# Side-chain changes in an antibody Fv against the RGS3 PDZ domain

The starting design was an antibody Fv modelled against the PDZ domain of mouse Regulator of G-protein signaling 3 (RGS3), where it lay across several strands and their adjoining loops.

Target sequence: QITIRRGKDGFGFTICCDSPVRVQAVDSGGPAERAGLQQLDTVLQLNERPVEHWKCVELAHEIRSCPSEIILLVWRVV

Starting design: VH: QVQLVQSGAEVKKPGSSVKVSCKASGGTSKVYQISWVRQAPGQGLEYLGYIFINFGITNYNEKFKGRVTITADKSTSTAYMELSSLRSEDTAVYYCARQDNENSGPKKPKFVWGQGTMVTVSS VL: DVVMTQSPLSLPVTLGQPASISCRSSQSLLGNNGNKVLNWFQQRPGQSPRRLIYKASNRDSGVPDRFSGSGSGTDFTLKISRVEAEDVGVYYCMQQFQSIPTFGQGTKLEIK

Here is the predicted structure of the unmutated complex.
């Protein structure tokens, strides 16, 4: 579980709109990197809500609309 | 210790469907992926798709999209793979495999395979 | 799709001698954090596969020290420093950089 605080330019990551949603890029030095998010992480929940039925656009919009922090549950390949 | 137990061998006619089960036991994590992989006799490994049992999130190899359906029963920690419109070239051993999430625990993350289920498609 | 190409496909080896298996990907498997999302599996005759190596170079639990993995980007190698009789089987590389993994064709190791 990863908690990311909003910085001056957002949360500092982009998602890939493939099904399922995965982290595409993590901004160097940004809030997501400091929180431990990594490229290729599969997003399973946003703020304790399952993302199973969300379209990528809806998920991206929800992330952008969170004012201060988000909590992501991710699966990371080892 | 994580274990995966698959359902028994099946013999099917062309055009029918098969549903193979994979029961996961022995793990403590709720965040894991169950993969389905097949191997035709004398051939290599071919990836079909996956599910996160506790989250219902799936993905499929495009080669099999439309014919493969992967589902789960959270209450029994069991994943299912159903392959429809069977052809003779679908004859293979079907494996499930479990891949745990990376975590900071003292043990290396596990990658565990089921025993395999032989599916034979013949007239 | 990322295509994984193994060489050789057949590898006869004398007991006690080293063996080396190559795996080449059609795209880089190097993530932004330096992770190399490349696995090696061993499948002994009549058995399910088991993972030997993850992240290109990390031995999985219970894997003998004679197995090692190396490489980055598109070129990866599995080495067995001293082949033993129990090492007979087929070896596969697999990428997990994409959401749907792909396997190499397999390399059959046999004692000559």
């Amino acid at each position: 579980q990863i908690t990311i605080r909003r910085g001056k330019d957002g949360f500092g990551f982009t998602i890939c709109c493939d099904s399922p949603v995965r982290v595409q890029a993590v901004d160097s030095g940004g809030p997501a990197e400091r929180a431990g998010l990594q490229q290729l992480d599969t997003v399973l929940q946003l703020n304790e809500r399952p993302v199973e039925h969300w379209k990528c656009v809806e998920l991206a919009h929800e992330i952008r609309s969170c004012p201060s922090e988000i909590i992501l549950l991710v699966w990371r390949v080892v | 210790q994580v274990q995966l137990v698959q359902s028994g061998a099946e013999v099917k006619k062309p055009g029918s469907s098969v549903k193979v089960s994979c029961k996961a036991s022995g793990g403590t994590s709720k965040v894991y992926q169950i993969s389905w992989v097949r191997q035709a006799p004398g051939q290599g490994l071919e990836y079909l798709g996956y599910i996160f049992i506790n989250f219902g999130i799936t993905n499929y190899n495009e080669k099999f999209k439309g014919r493969v359906t992967i589902t789960a029963d959270k209450s029994t920690s069991t994943a299912y793979m159903e392959l429809s419109s069977l052809r003779s070239e679908d004859t293979a051993v079907y494996y499930c495999a479990r891949q745990d999430n990376e975590n900071s625990g003292p043990k290396k993350p596990k990658f565990v395979w089921g025993q395999g289920t032989m599916v034979t498609v013949s007239s | 799709d990322v295509v994984m190409t193994q060489s050789p496909l057949s590898l006869p080896v004398t007991l006690g001698q080293p063996a080396s298996i190559s795996c080449r990907s059609s795209q880089s498997l190097l993530g932004n954090n330096g992770n190399k999302v490349l696995n090696w599996f061993q499948q002994r005759p009549g058995q399910s596969p088991r993972r030997l190596i993850y992240k290109a170079s990390n031995r999985d639990s219970g894997v003998p020290d004679r197995f090692s993995g190396s490489g980055s980007g598109t070129d990866f190698t599995l080495k067995i420093s001293r082949v033993e009789a129990e090492d007979v089987g087929v070896y596969y590389c697999m990428q997990q950089f994409q959401s749907i993994p792909t396997f190499g064709q397999g390399t059959k190791l046999e004692i000559k």

All structures and outcomes described here were computed, and binding was never measured. Residues are numbered sequentially along each chain, rather than by an antibody scheme. Binder residues are marked VH or VL, and unmarked residues belong to the target.

VH covered a largely hydrophobic patch on the strands. VH Phe52 and VH Phe55 met at Leu44, while VH Val31, VH Gln33, VH Gln99 and VH Asn101 gathered around Trp75. VH Glu102 paired its backbone with that of Arg76. Alongside, VL reached Arg22, the stretch from Gln38 to Leu40, and the terminal residues Val77 and Val78. Each round was compared with the baseline, meaning the best design up to that point.

Round 1. The change VL Lys36→Asn replaced a CDR-L1 residue that had no lasting contact with the target. Swapped into the baseline, it boosted predicted binding and was carried forward. The asparagine made no steady contact either, but VH Gln99 and VL Arg51 gained hydrogen bonds to the Val78 backbone, while VL Asn35 lost its bond to Gln38. The benefit was presumably indirect, perhaps arising from loop shape or charge.

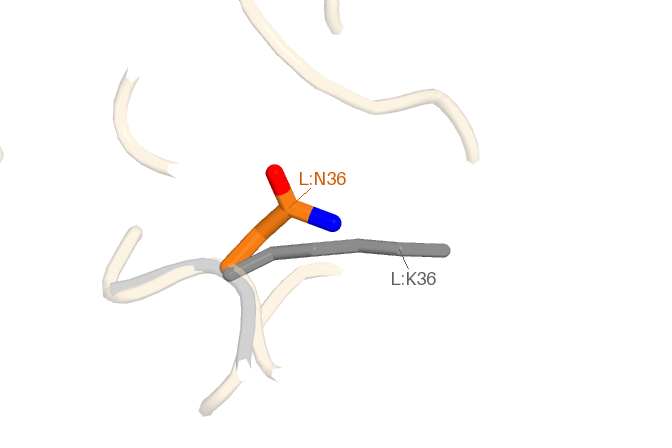
VL Lys36→Asn, with the old side chain gray and the new one orange; target residues, blue in other close-ups, are too distant to appear. In every panel, a dashed line is a polar contact in that particular model; the text goes by what most predictions agree on, which may be fewer bonds.

Round 2. VL Gly31→Leu added a side chain where glycine had only grazed Gln39. In silico, the variant's affinity was on par with the baseline, which was retained. Leucine rested against Gln39 and Leu40, but VL Asn32 lost its packing with Gln39, as did VL Ser99 with Arg22. The gains and losses may have cancelled.

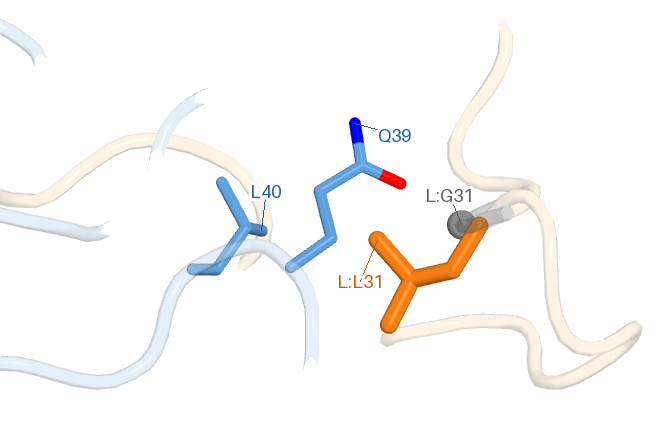
VL Gly31→Leu beside target Gln39 and Leu40.

Round 3. VH Asn59→Tyr altered a CDR-H2 residue that hydrogen-bonded to the Ser19 backbone and leaned on Pro20. With this change the complex was predicted to form less readily, and asparagine stayed. Tyrosine touched both residues without making the hydrogen bond. The bonds to Val78 and the VL Ser99 contact with Arg22 also disappeared. A bulky ring was apparently a poor substitute for a short, well-placed amide.

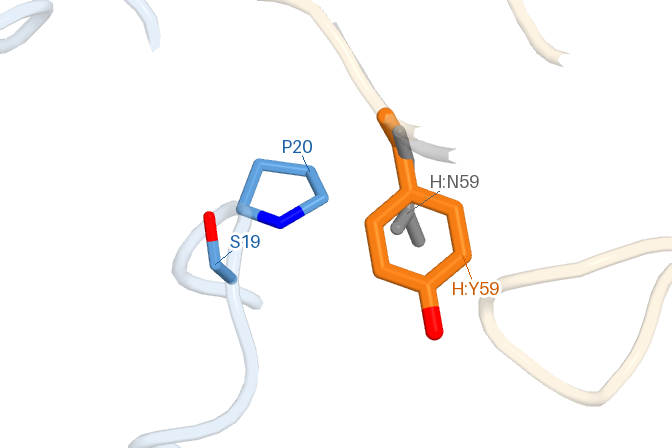
VH Asn59→Tyr beside target Ser19 and Pro20.

Round 4. VH Gln99→Phe replaced a CDR-H3 residue that lay against Trp75, hydrogen-bonded to it through its own backbone, and also bonded to the Val78 backbone. Introduced into the baseline, the change severely impaired modelled binding and was dropped. The variant could not be placed reliably on the target, so its contacts were unknown. A rigid ring may not have fitted the space occupied by the flexible glutamine.

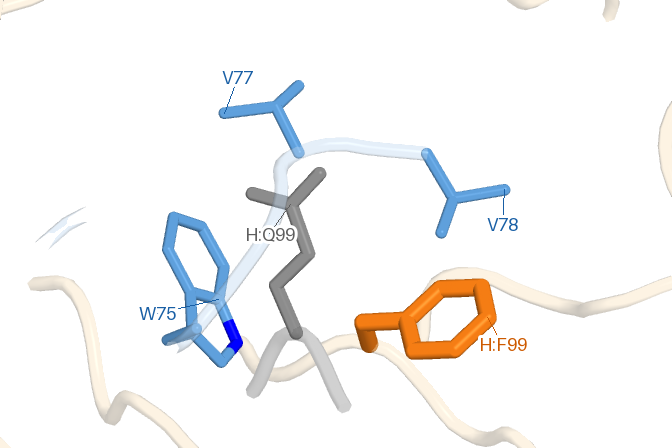
VH Gln99→Phe with target Trp75, Val77 and Val78.

Round 5. VH Gly56→Ser put a small polar side chain on a CDR-H2 residue that just brushed Glu52. The computed affinity was about level with the baseline, and glycine was kept. Serine settled against Glu52 without disturbing other contacts, suggesting that there was room here but little to gain from filling it.

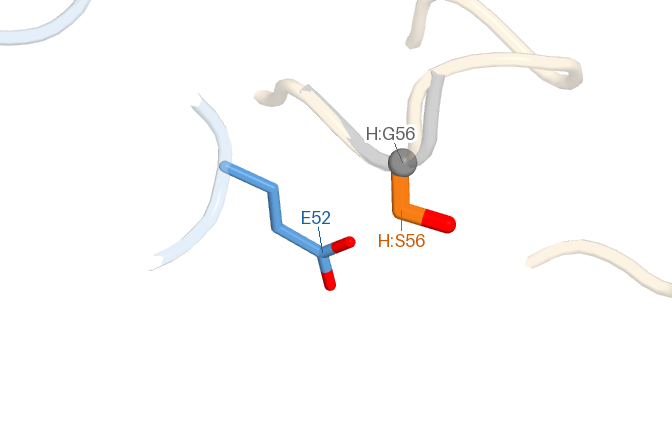
VH Gly56→Ser beside target Glu52.

Round 6. VH Phe55→Leu exchanged the ring spanning Leu44, Gln45 and Leu73 for a smaller, branched side chain. The resulting complex was expected to form far less readily, so phenylalanine remained. Leucine reached only Leu44. VH Val31 also came away from Trp75, and VH Gln99 lost its hydrogen bonds to Trp75 and Val78. Hydrophobicity alone seemed insufficient: the breadth of the ring probably helped seat VH on the strands.

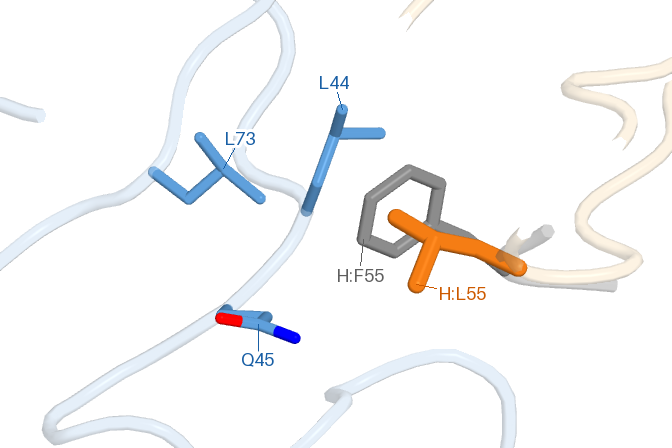
VH Phe55→Leu with target Leu44, Gln45 and Leu73.

Round 7. VH Phe52→Asp placed a carboxylate where the ring had contacted Thr42, Leu44 and Trp75. Swapped into the baseline, it greatly weakened predicted binding and was discarded. No dependable bound arrangement emerged. The likely cost was twofold, since aspartate offers little nonpolar surface and its charge is expensive to remove from water.

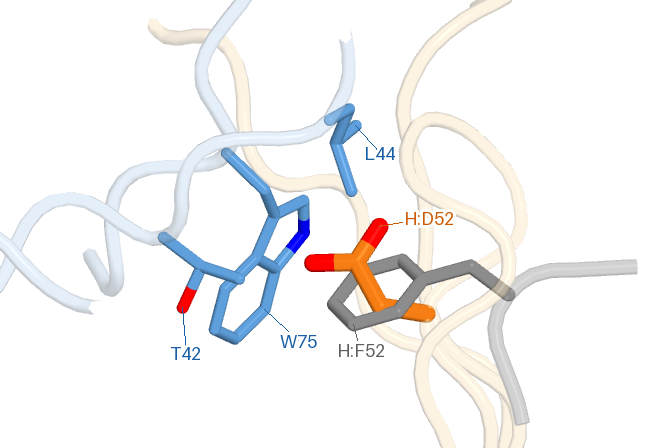
VH Phe52→Asp, laid onto the earlier design's pose, with target Thr42, Leu44 and Trp75.

Round 8. VH Gln33→Leu and VH Gln99→Thr were made together. Both glutamines touched Trp75, and VH Gln99 also hydrogen-bonded to Trp75 and Val78. In silico, affinity declined relative to the baseline, and neither change was kept. Both new residues still touched Trp75, but those hydrogen bonds vanished, along with the bond from VL Arg51 to Val78. Threonine may have been too short, although the effects of the two changes could not be separated.

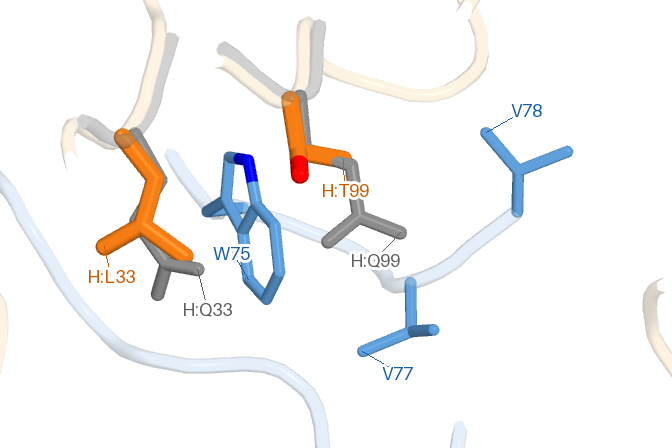
VH Gln33→Leu and VH Gln99→Thr with target Trp75, Val77 and Val78.

Round 9. VH Phe52→Trp enlarged the aromatic group lying against Thr42, Leu44 and Trp75. The complex was predicted to form much less readily, and the baseline stood. The variant had no trustworthy placement from which to read contacts. Taken with the aspartate result, this suggested a site sensitive to size and shape as well as polarity.

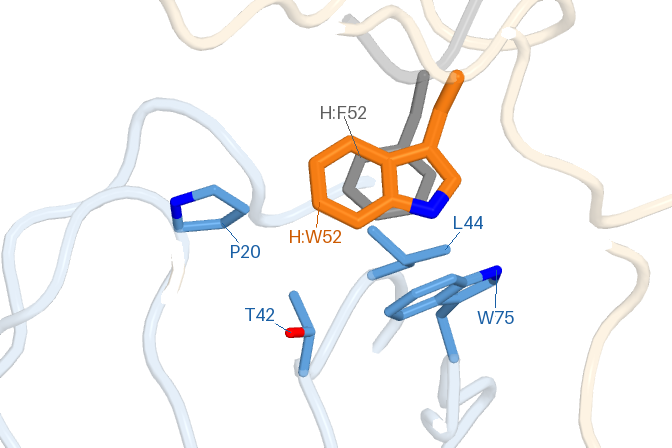
VH Phe52→Trp with target Pro20, Thr42, Leu44 and Trp75.

Round 10. VH Gln99→Asn shortened the residue contacting Trp75 and Val78 by one methylene group while preserving its amide. Placed in the baseline, the change impaired computed binding and was set aside. Asparagine kept the packing and hydrogen bond with Trp75, but neither it nor VL Arg51 bonded to Val78. Glutamine's combination of reach and flexibility probably suited this space better than either shorter residues or a ring.

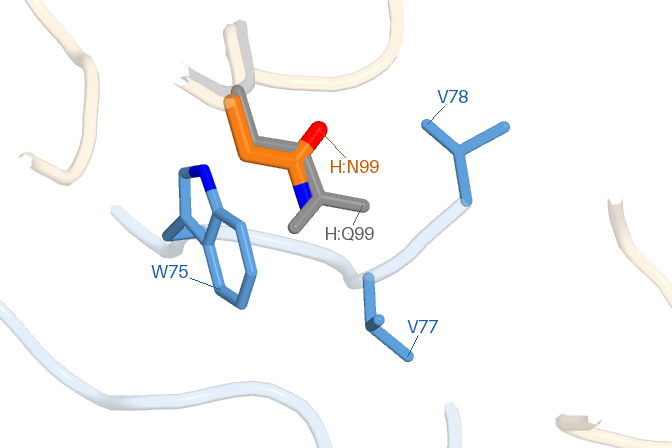
VH Gln99→Asn with target Trp75, Val77 and Val78.

Round 11. VL Gln96→Tyr and VL Ser99→Asp altered CDR-L3 residues that touched Val77 and Arg22, respectively. The variant's predicted affinity fell below the baseline, and the pair was dropped. Tyrosine stayed against Val77 and bonded to the Val78 backbone, while aspartate formed a salt bridge with Arg22. However, VH Gln99 and VL Arg51 lost their bonds to Val78. The ring may have crowded the target's tail, but neither change was tested alone.

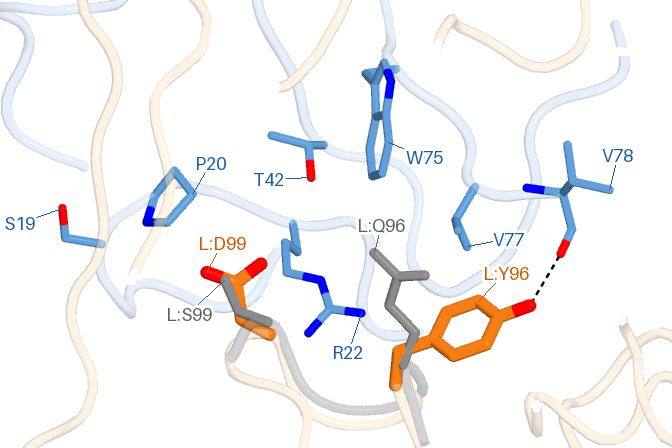
VL Gln96→Tyr and VL Ser99→Asp with target residues including Arg22, Val77 and Val78.

Round 12. VH Val31→Thr added a hydroxyl to a position contacting Leu73 and Trp75, while VH Tyr50→Phe removed one from the ring against Pro20. The complex was expected to form about as readily as before, leaving the baseline unchanged. Threonine touched Leu44 and Leu73, and phenylalanine remained on Pro20. VH Asn59 shifted its packing from Pro20 to Ser19, and VL Asn32 gained a hydrogen bond to Gln39. Both changes roughly preserved shape, which may explain the tolerance.

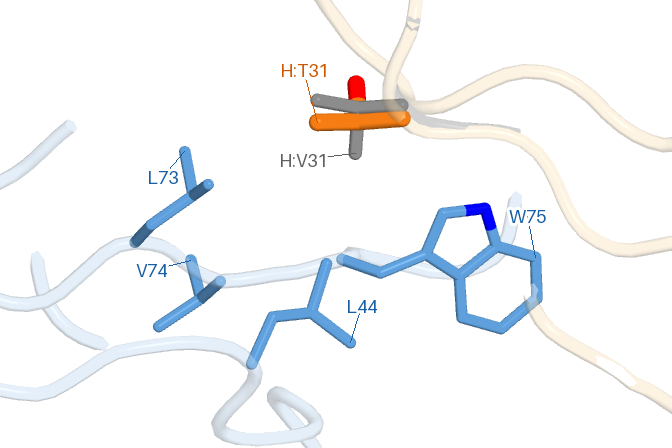
VH Val31→Thr with target Leu44, Leu73, Val74 and Trp75.

Round 13. VL Asn33→Asp converted an amide that hydrogen-bonded to Gln38 into a carboxylate. Swapped into the baseline, it did not appreciably alter predicted binding and was not adopted. Aspartate lost the bond and scarcely reached Gln38. That bond probably contributed little, as is common where water can take the place of a partner.

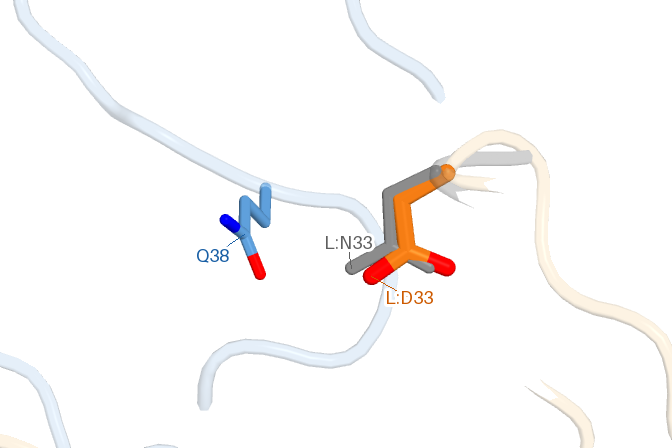
VL Asn33→Asp beside target Gln38.

Round 14. VL Gly31→Leu was paired with VL Gln96→Leu. The glycine had grazed Gln39, and the glutamine had rested on Val77. In silico, affinity improved over the baseline, and both changes were carried forward. VL Leu31 covered Gln39 and Leu40, and VL Leu96 gave Val77 a nonpolar partner. Because VL Leu31 alone had been neutral, the gain probably came from VL Leu96 or from the combination. VH Phe52 lost contact with Thr42, and VH Gln99 lost its hydrogen bonds to Trp75 and Val78, so those bonds alone were unlikely to explain the earlier preference for glutamine there.

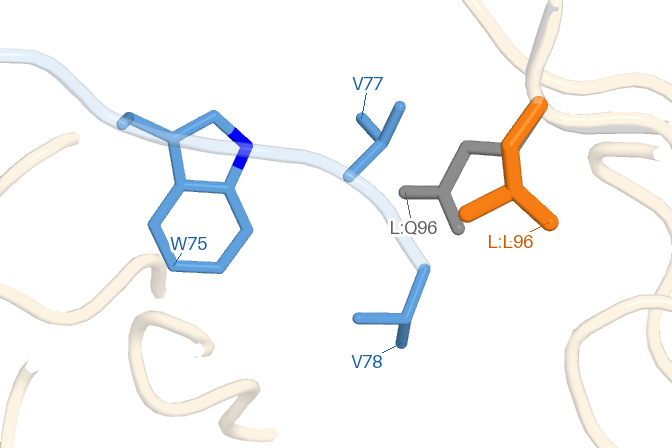
VL Gln96→Leu with target Trp75, Val77 and Val78.

Round 15. VL Leu96→Thr put a smaller, more polar residue in place of the leucine against Val77. The complex was predicted to form about as readily, and leucine was retained. Threonine kept that contact and hydrogen-bonded to the Val78 backbone, while VH Phe52 regained Thr42 and VL Val37 reached Val78. These additions may have offset the loss of nonpolar surface.

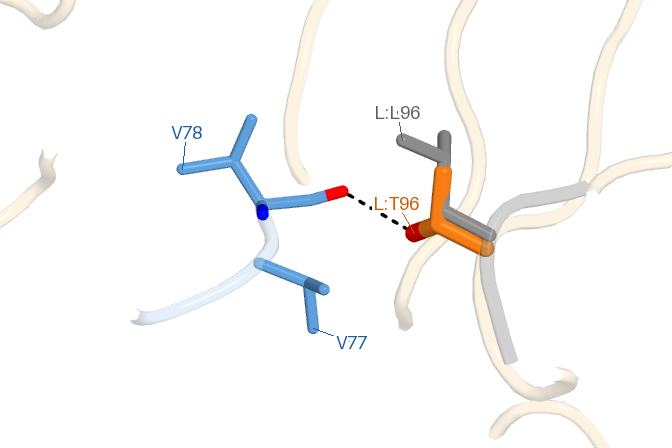
VL Leu96→Thr beside target Val77 and Val78.

Round 16. VH Asn101→Ser shortened a CDR-H3 residue that touched Trp75 and hydrogen-bonded to the backbones of Val74 and Arg76. Introduced into the baseline, the change boosted modelled binding and was kept. Serine gave up the Val74 bond but preserved the other contacts. VH Phe52 returned to Thr42, the VH Gln99 backbone bonded to Trp75 again, and VH Glu102 recovered its backbone pairing with Arg76. The smaller side chain may have let the loop settle more comfortably against the target.

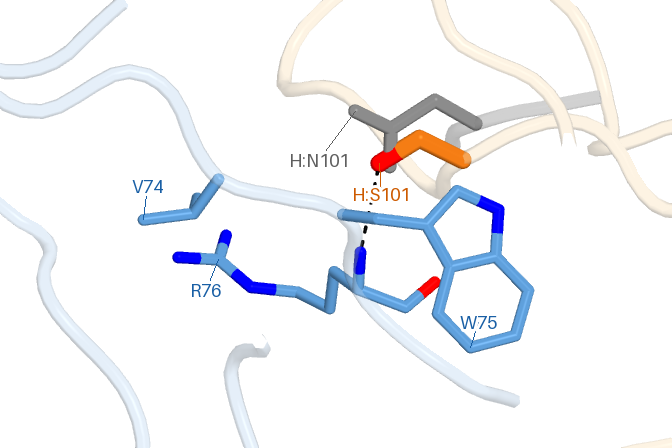
VH Asn101→Ser with target Val74, Trp75 and Arg76.

The best design overall combined VH Asn101→Ser with VL Gly31→Leu, VL Lys36→Asn and VL Gln96→Leu. Its predicted binding was far better than that of the starting design, although confidence in its modelled interface was moderate.

Final design: VH: QVQLVQSGAEVKKPGSSVKVSCKASGGTSKVYQISWVRQAPGQGLEYLGYIFINFGITNYNEKFKGRVTITADKSTSTAYMELSSLRSEDTAVYYCARQDSENSGPKKPKFVWGQGTMVTVSS VL: DVVMTQSPLSLPVTLGQPASISCRSSQSLLLNNGNNVLNWFQQRPGQSPRRLIYKASNRDSGVPDRFSGSGSGTDFTLKISRVEAEDVGVYYCMQLFQSIPTFGQGTKLEIK

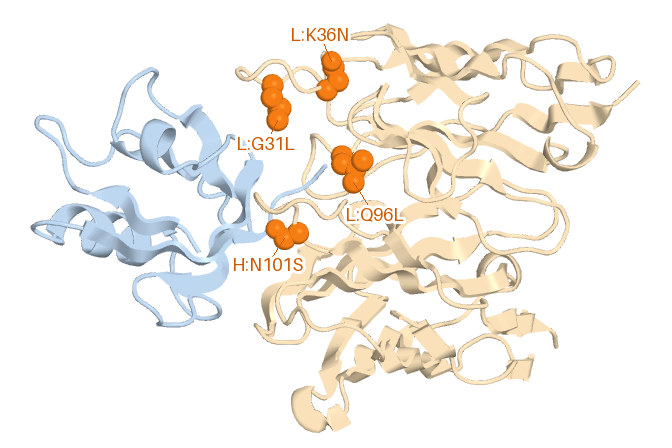
The whole final complex, with the target pale blue, the binder pale orange and the side chains that differ from the start shown as orange spheres.

Against this target, the predictions favored a closely fitted core over Leu44, Leu73 and Trp75, carried by phenylalanine at VH 52 and VH 55 and glutamine at VH 99. Around it they favored short polar side chains able to bond to the target backbone: asparagine at VH 59 for Ser19, and serine at VH 101 for Arg76. In VL, the preferred arrangement had leucine or threonine at position 96 against Val77, together with leucine at 31 and, away from direct contact, asparagine rather than lysine at 36. Conservative changes at VH 31, VH 50, VH 56 and VL 33 made little computed difference.

The predictions argued against an acid or a larger ring at VH 52, a smaller side chain at VH 55, a ring at VH 59, and either a ring or a shorter residue at VH 99. An added salt bridge or hydrogen bond did not guarantee better predicted binding, which seemed to depend more on how the interface fitted as a whole.